User: The target is a Knr4/Smi1-like domain-containing protein from Phytohabitans flavus, possibly one domain of it: MSVLRPLWTEVTDWLSANAPGTLDDLRLPAGPARLREAEEEIGFSMPAELAEWWQLHDGTDTEASSLLPGYYMHGVSEMLNDWRIWRDVGLEVYLDQVQPEDSPEAGGPAYAFRPDFLPIGGDGAGNNIFVDCRPGARHACLMDYDHEAGALQPPLYASLADLLTQVSHAFRTGEPVRHRTPVVSEGRLSWDFA

The starting nanobody is: QVQLQESGGGLVQAGGSLRLSCAASGTTFRLIDTGWYRQAPGKERELVAGIFFFALTVYADSVKSRFTISRDNAKNTVYLQMNSLKPEDTAVYYCAAIVSDRSPKLYWGQGTQVTVSS

In silico complex, binder last:
């Protein structure tokens, strides 16, 4: 059974009733062939939950709608774009400087962007929310990559399922997710500081 | 859409100096990372100097202490001051910038020739 599907249904039911413009802004799901192409380029299989995420939607074309508090929503194409750029920057930074050792495990410190970070959103300032594909107990947690400081501690969410659980809770209660509350303007969901 | 326009290249004697400028223009954009790269005939393009983030500077070993990268954010312009030039610095120099709007995008200038004669 899909881990994300029941949570997704809760989210899309709320969007249909409260922010139908955001529901319309979601791109159609990525197909299996597209996901295989992405995996061939990144050089490993993405976590099953992330593959499921993009089989529910392929991000948005607009910055006016987001399910990610504080971030624009990426599809597969934006993930690959950001991944290529930041991977190359990370390699250049590492070539020229002495660096602390990155954690071998997901959820731990990292200074330069790593090829096992899969960006699922961006903030327009060079920062990403990403799925951390390093091994360990926190494999596939969601992390904040700050362009100046690296992978920020602690993880933002334990998983995509945790993200959707918190988003759905905020829809029901108005309580903040990471200091942001859901706001609907002209049929579109955004997130304002509480 | 962002355009990068280099200037300041040319012919100079060994031991001389040049200052390269790269002006960024276009509609709404934010410069994240900026840098100068060079490519000599028959060689791969290499990073010469970069400003990563807003202030972290990185230099190729071959140019340390001789070259200085700087940025004027008010003018959206990146500079490369090149002192004590050597014939081996002869190359086409390219400005590059990562610009973020919704997602980062890498832009390149057209390149400017620097030739250092003995």
């Amino acid at each position: 059974m899909s881990v994300l599907r029941p949570l997704w249904t809760e989210v899309t039911d709320w969007l249909s009733a409260n922010a139908p413009g955001t529901l319309d802004d979601l791109r159609l799901p990525a197909g299996p062939a597209r996901l295989r192409e992405a995996e061939e380029e990144i050089g490993f299989s993405m976590p099953a939950e992330l593959a499921e995420w993009w089989q529910l939607h392929d991000g948005t074309d607009t910055e006016a709608s987001s399910l990610l508090p504080g971030y624009y929503m990426h599809g597969v194409s934006e993930m690959l774009n950001d991944w290529r750029i930041w991977r190359d920057v990370g390699l250049e930074v590492y070539l020229d400087q002495v660096q602390p050792e990155d954690s071998p495990e997901a959820g731990g410190p990292a200074y330069a962007f790593r090829p096992d970070f899969l960006p699922i959103g961006g903030d327009g300032a060079g920062n990403n929310i990403f799925v951390d594909c390093r091994p360990g107990a926190r494999h596939a947690c969601l992390m904040d990559y700050d362009h100046e400081a690296g992978a920020l501690q602690p993880p933002l969410y334990a998983s995509l399922a945790d993200l959707l659980t918190q988003v759905s809770h905020a829809f029901r209660t108005g309580e903040p997710v990471r200091h942001r509350t859901p706001v609907v303007s002209e049929g579109r969901l955004s997130w304002d500081f509480a | 859409q962002v355009q990068l326009q280099e200037s300041g290249g040319g012919l100079v004697q060994a031991g001389g100096s040049l200052r390269l400028s790269c002006a960024a223009s276009g509609t709404t954009f934010r410069l994240i990372d900026t840098g100068w790269y060079r490519q000599a005939p028959g060689k791969e393009r290499e990073l010469v100097a970069g400003i990563f983030f807003f202030a972290l500077t990185v230099y190729a070993d071959s140019v340390k202490s001789r070259f200085t990268i700087s940025r004027d954010n008010a003018k959206n312009t990146v500079y490369l001051q090149m002192n004590s030039l050597k014939p081996e610095d002869t190359a086409v120099y390219y400005c590059a910038a990562i610009v973020s709007d919704r997602s980062p995008k890498l832009y390149w200038g057209q390149g400017t020739q620097v030739t250092v004669s003995s």

Where does it sit?

Advisor: Against a target helix carrying D82, I85, W86 and V89, and nearby loops containing T60, G124 and H147. Numbering is sequential along each chain. Structures and binding verdicts alike are computed predictions, not measurements. Each step modifies the reference, the best design so far, which only a predicted improvement replaces.

User: The first step combines R30Y and D33G in CDR1 with F53Y in CDR2. R30 has no steady contact; D33 hydrogen-bonds to target H147, and both it and F53 pack there. True or false: the variant would outperform the reference.

Advisor: False, it is predicted to underperform badly. No reliable pose emerges, and no single substitution can be blamed.

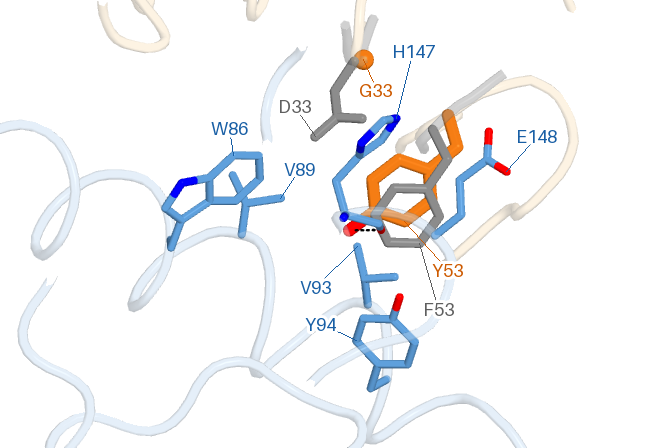
F53Y and D33G near target W86, V89 and H147, with old side chains gray, new ones orange and target residues blue. Each close-up shows one of several predicted models, with close polar atoms joined by dashes; the text counts only contacts that most of the models share.

User: Does D33K alone, replacing that partner of target H147, improve binding?

Advisor: No, a large predicted regression, with no dependable placement. A long, positive side chain probably suits this spot beside the histidine poorly.

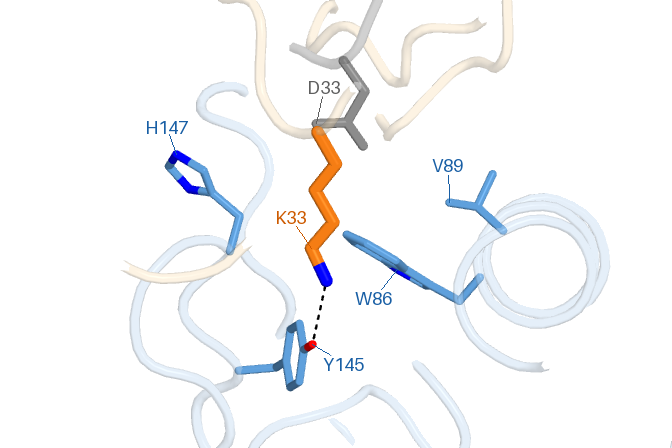
D33K near target W86, V89 and H147.

User: In CDR3, R102 hydrogen-bonds to target T60, D61 and M73, S103 bonds to target D82, and P104 rests on target D82, I85 and W86. Is binding better after R102Y, S103D and P104G, or not?

Advisor: Not; it's predicted to be far worse, and the pose is uncertain. Losing arginine's bonds, adding an acid beside target D82 and removing proline's packing could each contribute.

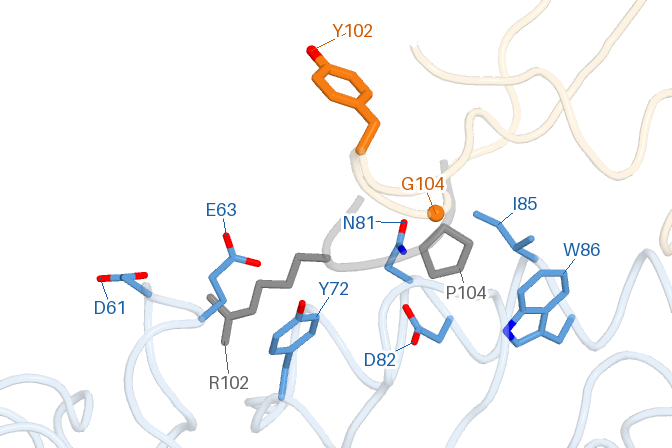
R102Y and P104G overlaid on the reference pose, near target Y72 and W86.

User: L56 in CDR2 packs against target Q97. With L56E, is binding tightened or loosened?

Advisor: Greatly loosened, by the look of the prediction, which finds no settled pose. The acidic target may disfavor another negative charge here.

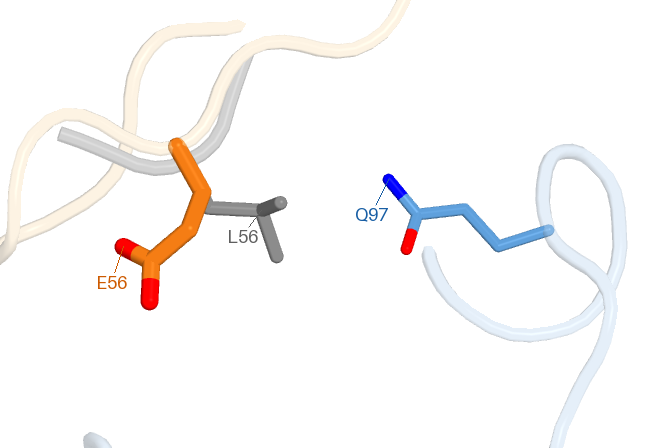
L56E overlaid on the reference pose, near target Q97.

User: Now L56D joins Y59F and S100G. The backbone of Y59 bonds to target D96, and S100 in CDR3 bonds to target G124's backbone. True or false: this beats the reference.

Advisor: False, it is computed to fall far behind, without a trustworthy pose. That fits a dislike of acid at binder position 56, though the substitutions aren't separated.

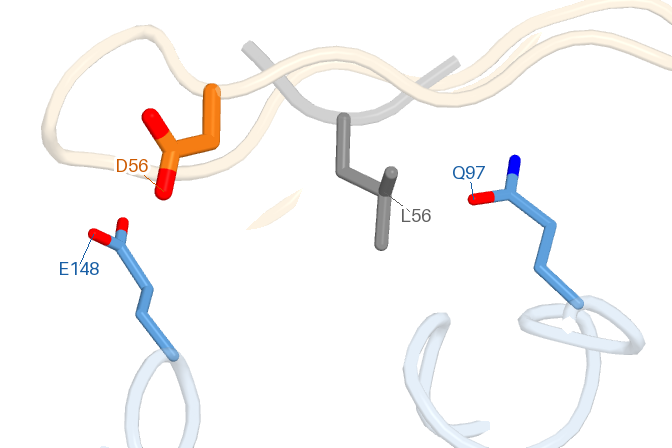
L56D near target Q97 and E148.

User: Does F53P, replacing the ring against target H147, represent an improvement?

Advisor: No, a predicted regression, and its placement is unclear. Proline may constrain the CDR2 backbone unfavorably.

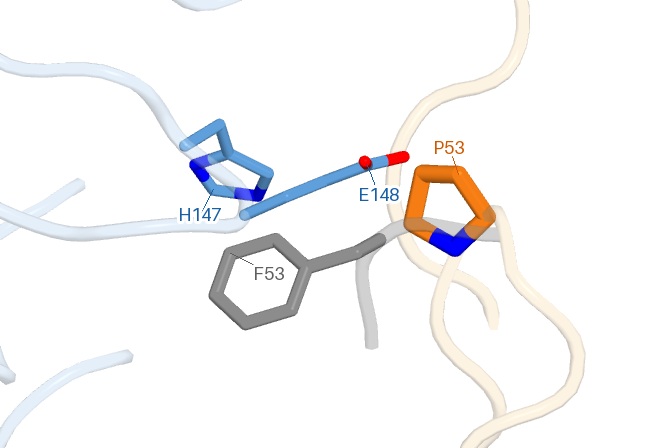
F53P overlaid on the reference pose, near target H147 and E148.

User: F53Y, R102S and S103F alter the contacts with target H147, the T60 loop and D82, respectively. Is binding better, or not?

Advisor: Not; the prediction is far worse, with no convincing pose. Serine probably cannot reach as arginine does, but the other substitutions may matter too.

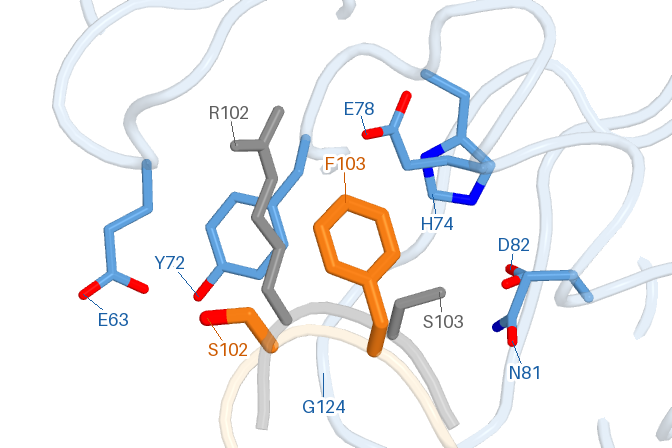
R102S and S103F overlaid on the reference pose, near target Y72 and D82.

User: R30K, F53G and P104L replace an arginine without steady contacts, the ring on target H147 and the proline on the target helix. Tightened or loosened?

Advisor: Seemingly neither: the prediction is about level, so the reference stays. K30 grazes target A125, and G53 grazes target H147 and E148. L104 keeps the helix packing and adds a backbone bond to target D82, while D33 and S103 lose their hydrogen bonds. Gains and losses may cancel, and binder position 53 apparently needs no ring in this combination.

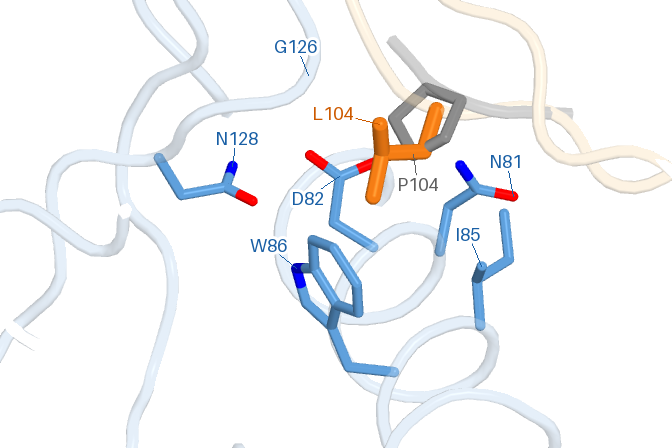
P104L near target D82, I85 and W86.

User: Y59R changes the residue whose backbone bonds to target D96. True or false: it outperforms the reference.

Advisor: False, it is predicted to do far worse, with no reliable pose. Arginine could make the same backbone bond, so the contacts don't explain this.

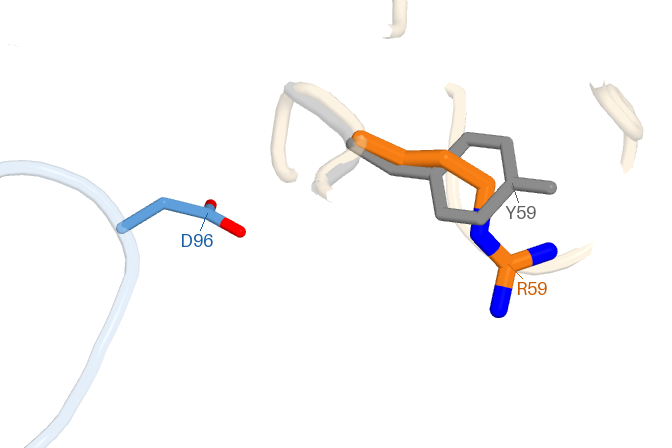
Y59R overlaid on the reference pose, near target D96.

User: F52 in CDR2 packs against target V89, E92 and V93. Is F52V an improvement?

Advisor: No, a large computed regression, leaving the pose unresolved. Valine is probably too small to cover the surface the ring does.

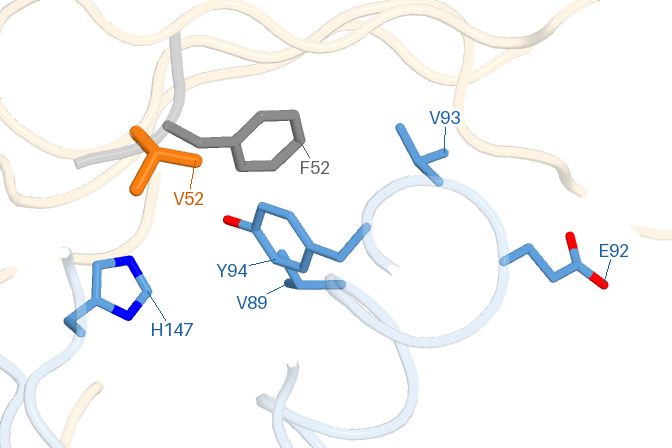
F52V near target V89, E92 and V93.

User: D33E, F52Y and Y59D change the partners of target H147, V93 and D96, respectively. Is binding better, or not?

Advisor: Not; it's expected to be far worse, and no pose is dependable. A longer acid, an added hydroxyl and a negative charge near target D96 are all suspects.

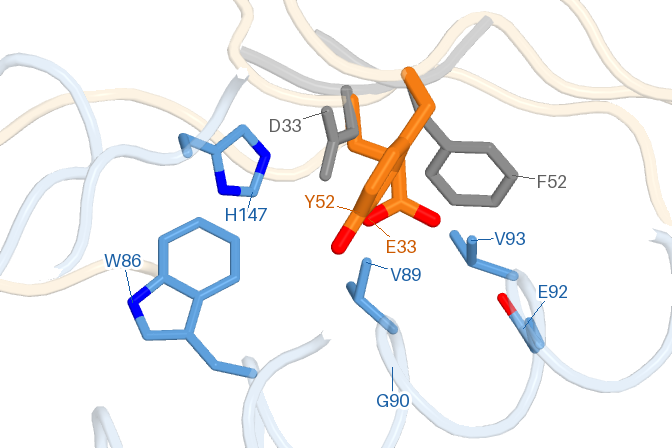
F52Y and D33E overlaid on the reference pose, near target V89 and H147.

User: S100A removes the hydroxyl that bonds to target G124's backbone. Tightened or loosened?

Advisor: Tightened, according to the prediction, so this becomes the reference. A100 only brushes target G124 and A125, and framework Y37 loses contact with target E92. A methyl may be easier to bury here than a hydroxyl, though the contacts show no obvious gain.

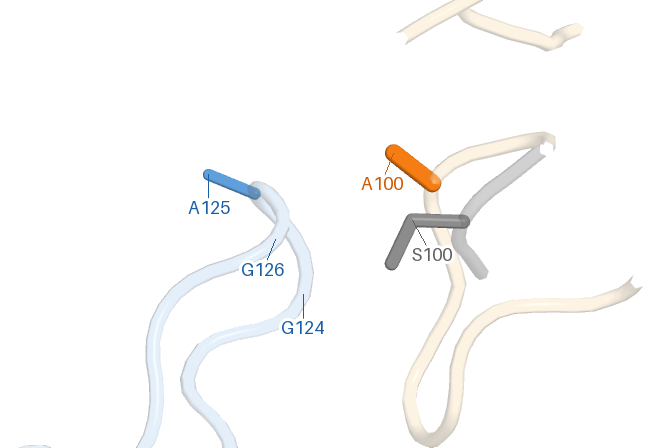
S100A near target G124, A125 and G126.

User: I98 in CDR3 packs against the target helix around I85. True or false: I98F outperforms the new reference.

Advisor: False, it is predicted to underperform greatly, with no settled placement. The rigid ring may crowd a space that isoleucine fits.

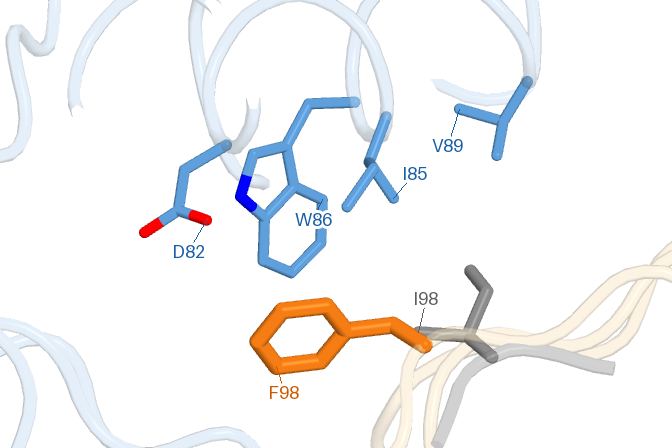
I98F near target I85, W86 and V89.

User: F54 in CDR2 now only skims target A125 and H147. Does F54G represent an improvement?

Advisor: Yes, a predicted improvement, and it is carried forward. G54 lightly touches target H147 and E148. The ring apparently contributes little, and glycine may let the loop turn more comfortably.

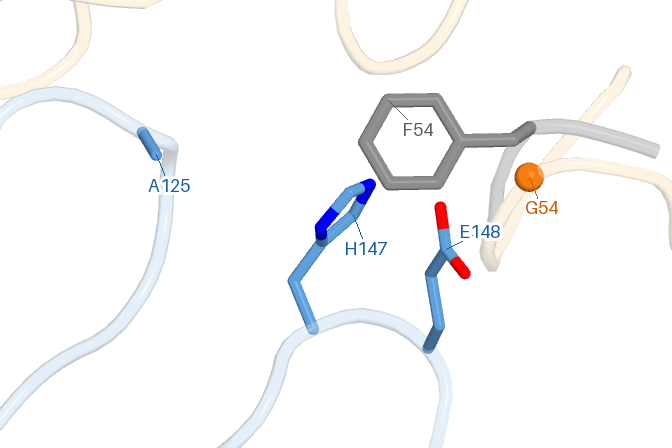
F54G near target A125, H147 and E148.

User: Next come R30K, D33Y and P104L. R30 grazes target A125, D33 now just brushes target W86, V89 and H147, and P104 lies on the helix. Is binding better, or not?

Advisor: Better, yes, as modelled, and all three enter the reference. K30 skims target G124, Y33 packs against target V89, and L104 adds packing on target G126 and a backbone bond to target D82. The pose shifts: F52 leaves target V89 and E92 for H147 and E148. Broader hydrophobic contact is a plausible reason, but no substitution earns the credit alone.

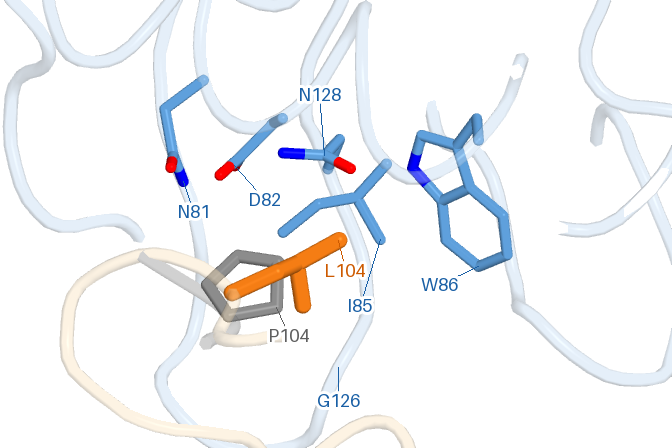
P104L near target I85, W86 and G126.

User: L104 covers target D82, I85, W86 and G126, with backbone bonds to target N81 and D82. With L104M, is binding tightened or loosened?

Advisor: Loosened, the prediction says, so leucine stays. M104 keeps those contacts, and S103 even gains bonds to target N81 and D82. The contacts don't account for the decline; methionine's flexibility might.

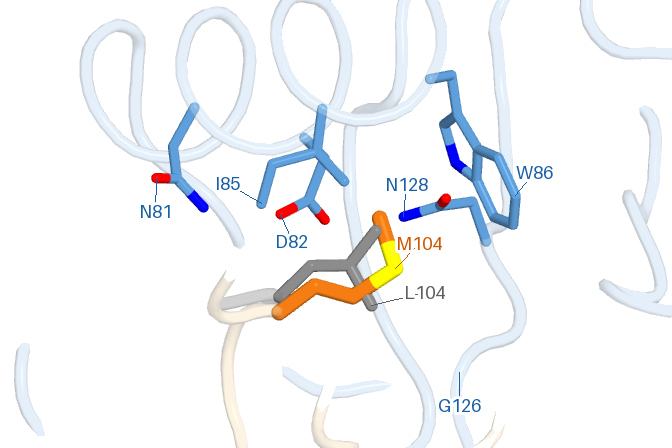
L104M near target D82, I85 and W86.

User: L56 now rests against target E148. True or false: L56I outperforms the reference.

Advisor: False, the two are predicted to roughly tie, so the reference stands. I56 keeps that packing, and binder D61 gains a bond to target Q97. Either branched hydrophobic side chain seems to serve.

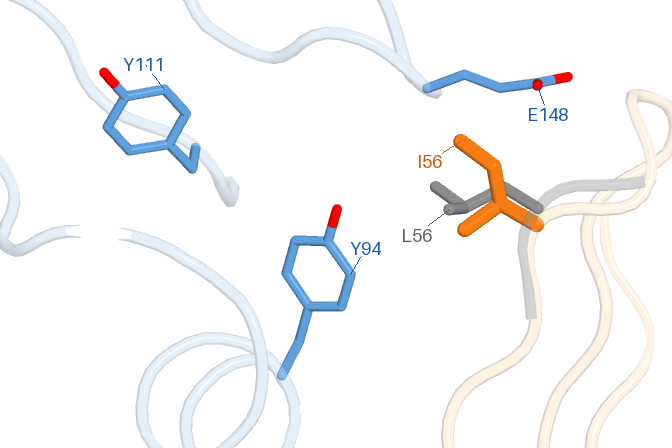
L56I near target Y94, Y111 and E148.

User: Which design comes out best?

Advisor: The one carrying R30K, D33Y, F54G, S100A and P104L, predicted to bind far better than the start, with a confidently modelled interface: QVQLQESGGGLVQAGGSLRLSCAASGTTFKLIYTGWYRQAPGKERELVAGIFFGALTVYADSVKSRFTISRDNAKNTVYLQMNSLKPEDTAVYYCAAIVADRSLKLYWGQGTQVTVSS

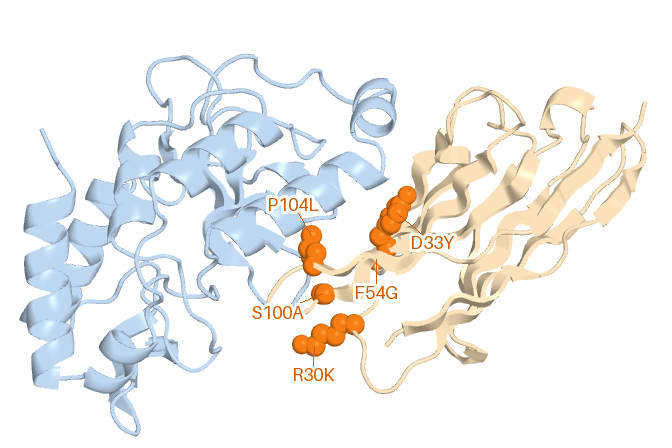
The final complex, with the target pale blue, the binder pale orange and changed side chains as orange spheres.

User: What does this target want from a binder?

Advisor: The predictions favor hydrophobic cover on the target helix: binder I98 and L104 around target I85, with Y33 and Y37 on target V89. Binder R102 bonds to target T60 and M73 and looks worth keeping, though it is never changed alone. Near target H147 and E148, they favor phenylalanine at binder position 52, glycine at 54 and leucine or isoleucine at 56. Small, nonpolar alanine suits binder position 100, against target A125.

On the binder, the predictions argue against lysine at 33, valine at 52, proline at 53, acids at 56, arginine at 59, phenylalanine at 98 and methionine at 104. Overall, they appear to reward well-fitted side chains more than additional hydrogen bonds.